Shaping a minibinder for the rat UPF0449 protein C19orf25 homolog

A tyrosine projects from a helix of the target, the UPF0449 protein C19orf25 homolog of Rattus norvegicus, and hydrophobic side chains of an 86-residue minibinder gather around its ring.

The target sequence is MSSKAKKRVVLPTRPAPPTVEQILEDVRGAPAQDPVFTALAPEDPLEPLPRAEDSEVQQEQIYQQSRTYVAMNERLRQAGDALRQKFDGLRQAGQRLEQDISQVTSATS

The starting binder is SSEESRLARRIKRALRYGMSPDEVAEILYNEAMRLINEYAKVDPEEAEDIRKVLEFYMKKYRGNPFKQIKAALMMIRIAMMRLAAQ

Structure prediction before any mutation:
Amino acid sequence: MSSKAKKRVVLPTRPAPPTVEQILEDVRGAPAQDPVFTALAPEDPLEPLPRAEDSEVQQEQIYQQSRTYVAMNERLRQAGDALRQKFDGLRQAGQRLEQDISQVTSATS
Amino acid sequence: SSEESRLARRIKRALRYGMSPDEVAEILYNEAMRLINEYAKVDPEEAEDIRKVLEFYMKKYRGNPFKQIKAALMMIRIAMMRLAAQ
């Protein structure tokens, strides 16, 4: 509520940092062509410089490519998990077979 | 534009005067999530796709909050465009 600075007895201090609300106001009010929104390239080896052209079509294309990539990664992860489960099942079946063979071998003595 | 946007100036001032890049990334991530949750009321399947892309980039850029800021800004705009199309 009260300010740390008084108008006549306090030397000026550095400006206060922006509030979260001020940042969000600017985000919500920024025009669609603001370079901040369109300078993003989500590829690791190529950090793109801000581009001169500014297009909702390019943002949409980057998002759609990202969505496809994320979906493919999820499918690959699921397939890997399924393969691992099958391998574990084969390992357990092999162990049971070894036990069965040992029992048969012992019983024929 | 010949002038730096107000948003870019605001983010730079936040970083210069007391917010860490991680704090700015968190603020923008939370705003992206708020918009995604609003869009989920309209199209929950696509909202989940948008959320997965956001989470992917936040994890991919762990340790690089400037790239996280850029990713969150892109996803904010995508969510805003979806809500505006209603």

That tyrosine is target Tyr63, which meets binder helices 3 and 4. All structures here are computed, and each mutation's effect is inferred from prediction rather than measured. Every trial mutates the reference, the best binder so far.

Trial 1 makes p.Met74Phe in helix 4, where methionine lies against target Leu40, Ile62 and Tyr63. Once it is in the sequence, predicted affinity is slightly higher, and this variant becomes the reference. Phenylalanine keeps those neighbors and adds target Gln59, probably filling the space more fully.

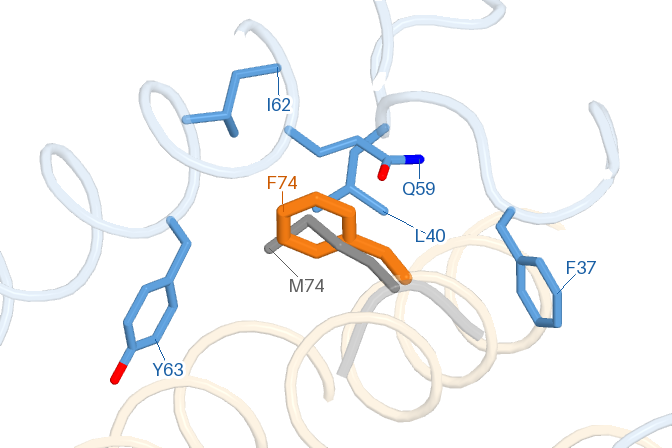
The site of p.Met74Phe, with the old side chain gray, the new one orange, and target Phe37, Leu40, Gln59, Ile62 and Tyr63 blue. In every panel, a dashed line is a polar contact in that particular model; the description keeps to bonds found in a majority of the models.

Trial 2 combines p.Arg10Glu, p.Asp49Glu, p.Met80Arg and p.Arg82Lys. Binder Arg10, Asp49 and Arg82 form salt bridges with target Asp26, Arg67 and Glu60, respectively, while Met80 grazes the target. Carrying these mutations, the binder is about unchanged in predicted binding, and the reference stands. Arg80 hydrogen-bonds to the target backbone, but Glu10 faces a like charge and Glu49 lacks the salt bridge, so gains and losses may cancel.

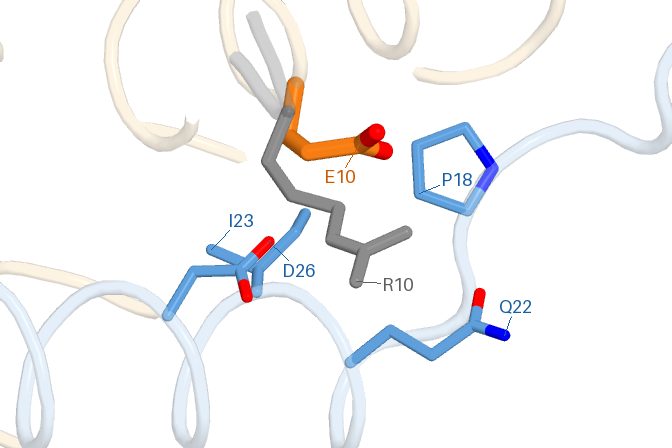
The site of p.Arg10Glu, with target Pro18, Gln22, Ile23 and Asp26.

Trial 3 joins p.Ser5Tyr, p.Arg13Leu, p.Asp49Trp and p.Met80Ile. Binder Ser5 hydrogen-bonds to target Asp34, and Arg13 to the backbone of target Ala16. Once these are introduced, the modelled binder becomes neither tighter nor weaker, and the set is dropped. Tyr5 meets target Pro35 and Trp49 covers target Arg67 and Ala71, perhaps offsetting the lost polar bonds.

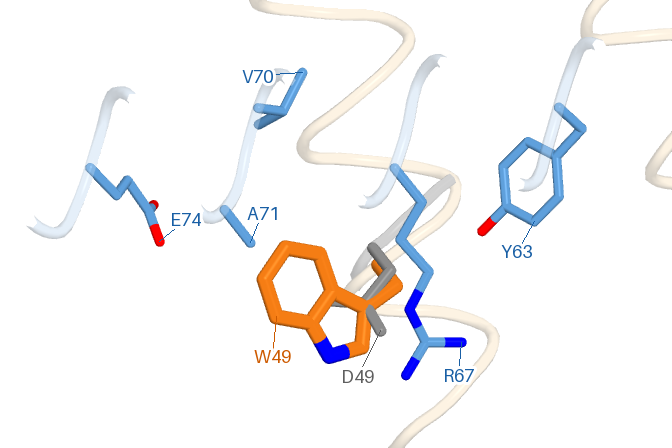
The site of p.Asp49Trp, with target Arg67, Val70 and Ala71.

Trial 4 introduces p.Ala8Leu and p.Arg13Glu in helix 1, with p.Lys70Ile and p.Met80Lys in helix 4. Ala8 has no steady partner, Arg13 touches target Ala16 and Pro18, and Lys70 and Met80 only brush the target. The variant is predicted to be slightly better able to bind, and becomes the reference. Leu8 reaches target Val36, Ile70 rests on target Leu40 and Ala41, and Lys80 hydrogen-bonds to the backbone of target Val27, Arg28 and Ala30. This trial alone cannot apportion the credit.

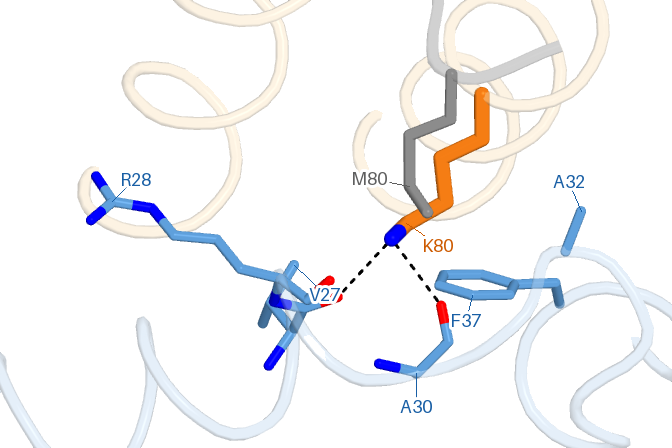
The site of p.Met80Lys, with target Val27, Arg28, Ala30 and Phe37.

In trial 5, it is p.Lys80Ile that is evaluated, replacing that backbone-bonded lysine, and the result is a looser predicted binder than the reference. Isoleucine touches target Leu24, Val27 and Arg28, but its side chain cannot donate hydrogen bonds. Lysine stays, its amine probably suiting the exposed carbonyls where a target helix ends.

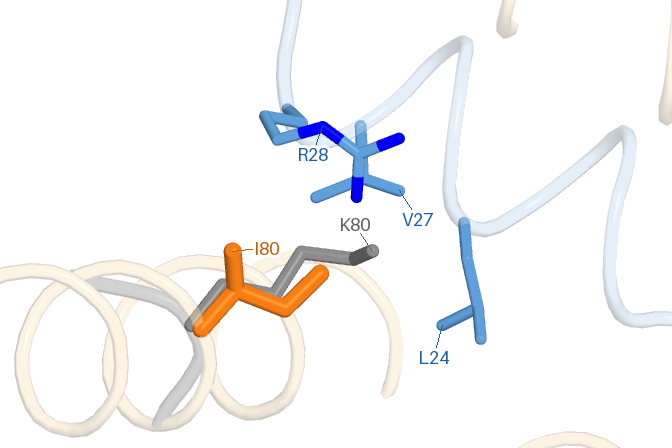
The site of p.Lys80Ile, with the old binder laid onto the new pose beside target Leu24, Val27 and Arg28.

Trial 6 makes p.Ser5Phe at the loop serine bonded to target Asp34. With it in the sequence, expected affinity is lower, so serine stays. The ring contacts target Pro35, apparently a poor exchange for the hydrogen bond. The accompanying mutations in trial 3 may have masked a similar cost for tyrosine.

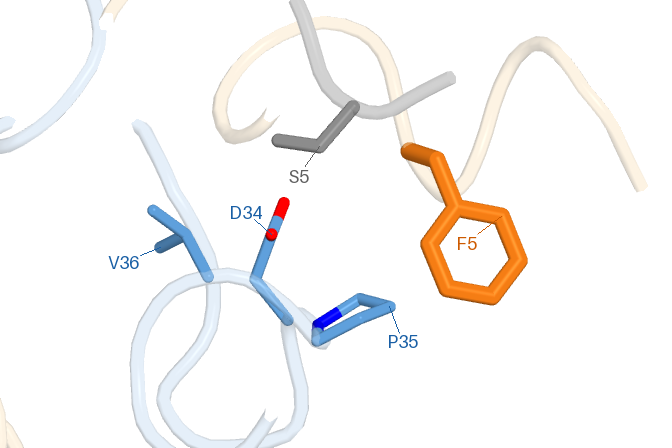
The site of p.Ser5Phe, with target Asp34, Pro35 and Val36.

Trial 7 applies p.Glu13Arg to a glutamate resting on target Pro18. Carrying this reversion, the binder is essentially unchanged in computed binding, and Glu13 remains. Arginine adds contacts with target Pro15 and the Ala16 backbone without benefit, suggesting that position 13 contributes little in trial 4.

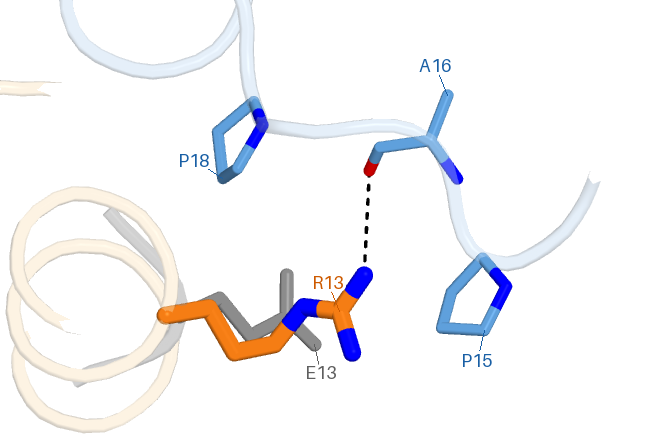
The site of p.Glu13Arg, with target Pro15, Ala16 and Pro18.

Trial 8 makes p.Leu7Glu in helix 1, where leucine sits among target Asp26, Val27, Val36 and Phe37. Once it is introduced, the binder is predicted to be neither tighter nor weaker, and leucine stays. Glutamate touches target Asp26, Ala30 and Val36 and approaches the like charge of Asp34. The contacts do not explain this tolerance.

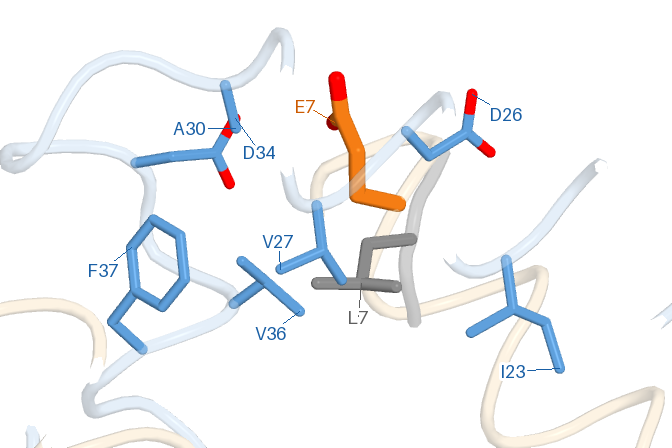
The site of p.Leu7Glu, with target Asp26, Ala30, Asp34 and Val36.

Trial 9 tests p.Val24Ala in helix 2, at a residue without a lasting target contact. The variant is expected to be about as able to bind, and is not kept. Alanine also finds no partner, which probably explains the indifference.

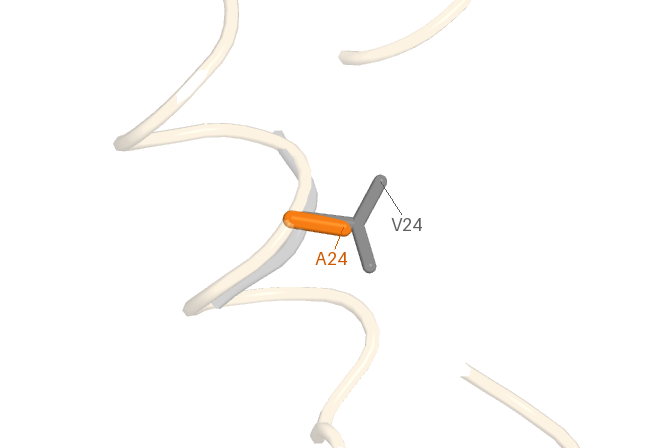
The site of p.Val24Ala, with no target residue near enough to draw.

Trial 10 combines p.Ala14Leu, p.Asp49Ile, p.Ile50Ser and p.Arg77His. The old residues touch target Pro18, Arg67, Tyr63 and Glu56, respectively, with Arg77 also reaching target Ala32, Phe37 and Gln59. The resulting binder is predicted to be far looser than the reference, and is discarded. Salt bridges to target Arg67 and Glu56 vanish, Leu14 reaches target Ile23, and Ser50 hydrogen-bonds to target Tyr63. Lost hydrophobic cover on that ring is a plausible cause, although no mutation is isolated.

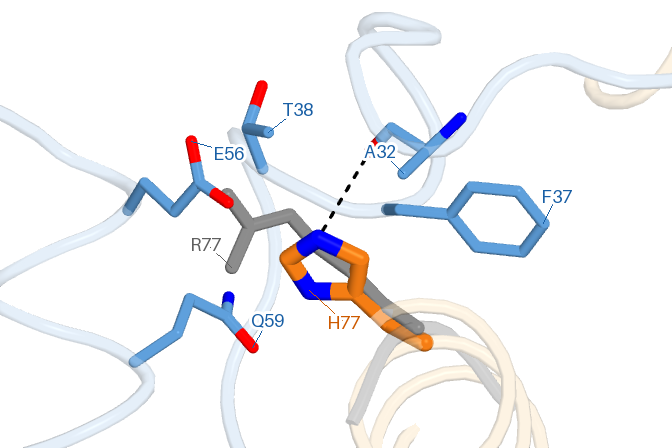
The site of p.Arg77His, with target Ala32, Phe37, Glu56 and Gln59.

Trial 11 joins p.Ser5Phe, p.Arg10Glu, p.Ile70Lys and p.Arg82Lys, at residues whose partners include target Asp34, Asp26, Leu40 and Glu60, respectively. Once these are in the sequence, predicted affinity is lower, and the reference holds. Lys70 gains hydrogen bonds to the target backbone and Lys82 keeps the salt bridge, but Glu10 again faces a like charge. Phe5, unfavorable alone, may account for some of the loss.

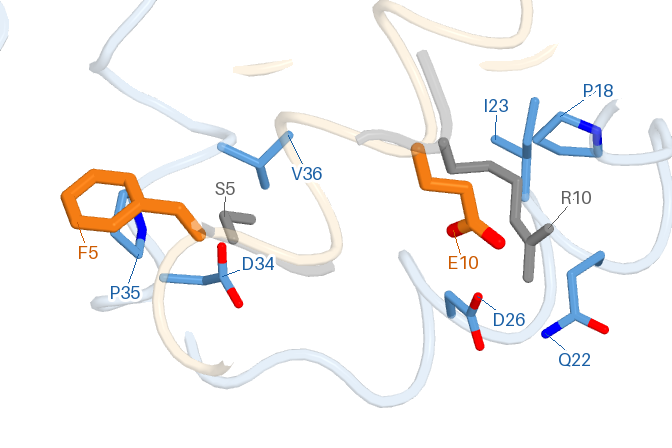
The sites of p.Arg10Glu and p.Ser5Phe, with target Pro18, Asp26, Asp34 and Pro35.

Trial 12 makes p.Arg77Val in helix 4, replacing an arginine bonded to target Glu56, Gln59 and the Ala32 backbone. Carrying it, the binder is roughly unchanged in modelled binding, and arginine stays. Valine still contacts target Ala32, Phe37 and Gln59, so the polar bonds seem dispensable and their loss is unlikely to explain trial 10 alone.

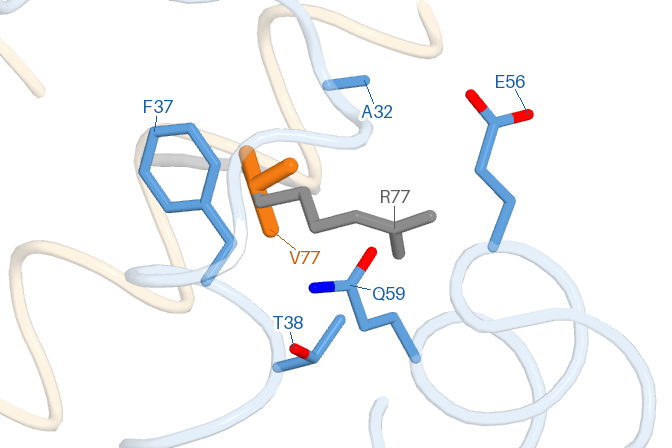
The site of p.Arg77Val, with target Ala32, Phe37, Glu56 and Gln59.

Trial 13 applies p.Tyr17Ile to a helix 1 tyrosine lying against target Pro17. Once it is introduced, the binder becomes weaker in the prediction, so tyrosine remains. Isoleucine still touches the proline, but a flat aromatic face probably matches that ring better than a branched chain does.

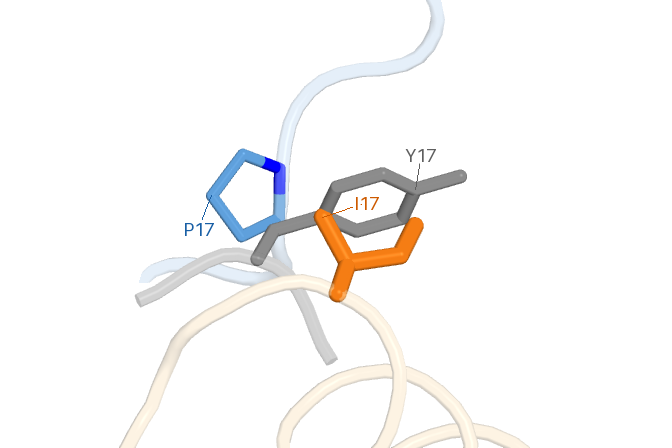
The site of p.Tyr17Ile, with target Pro17.

Trial 14 makes p.Ile50Leu in helix 3, where isoleucine leans on target Tyr63. The variant is predicted to leave the binder better able to bind, and becomes the reference. Leucine keeps the same partner, while binder Lys52 gains a salt bridge to target Glu74 and binder Tyr57 engages target Pro48. Different branching may let the helix settle more favorably.

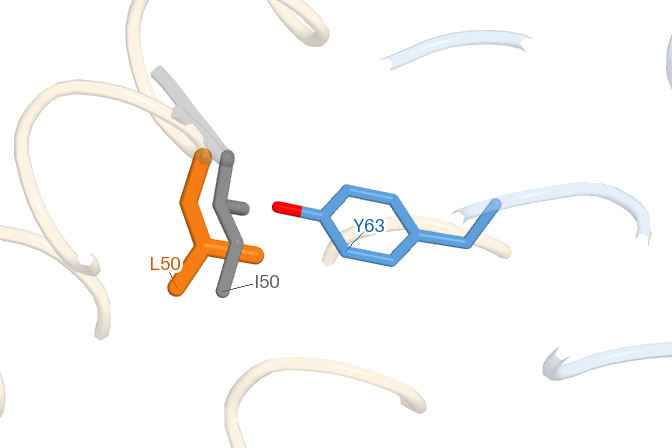
The site of p.Ile50Leu, with target Tyr63.

The best design carries p.Ala8Leu, p.Arg13Glu, p.Ile50Leu, p.Lys70Ile, p.Met74Phe and p.Met80Lys. Its predicted binding is far better than that of the starting binder, although confidence in the modelled interface is only moderate.

Its sequence is SSEESRLLRRIKEALRYGMSPDEVAEILYNEAMRLINEYAKVDPEEAEDLRKVLEFYMKKYRGNPFKQIIAALFMIRIAKMRLAAQ

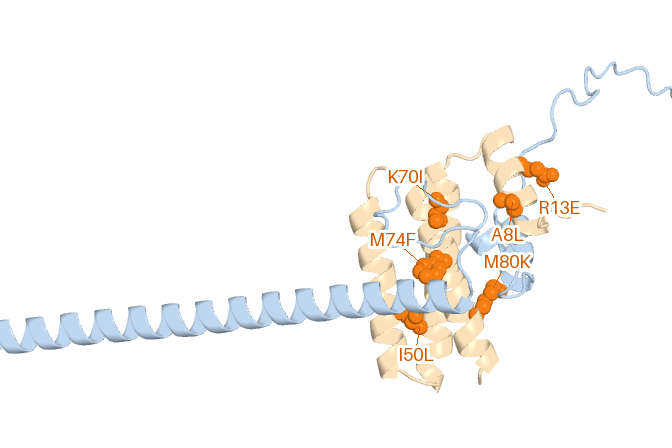
The final complex, with the target pale blue, the binder pale orange and the changed side chains as orange spheres.

The predictions favor hydrophobic side chains around target Tyr63, particularly binder Leu50 and Phe74. They also favor lysine at binder position 80 to bond with the target backbone, an aromatic ring at 17, and a small hydrogen-bonding residue at 5. Hydrophobic Leu8 and Ile70 in the binder have support only as part of a group, while positions 7, 13, 24 and 77 tolerate the single substitutions tried. The predictions argue against phenylalanine at 5, isoleucine in place of Tyr17 or Lys80 and, less certainly, a small polar residue at 50.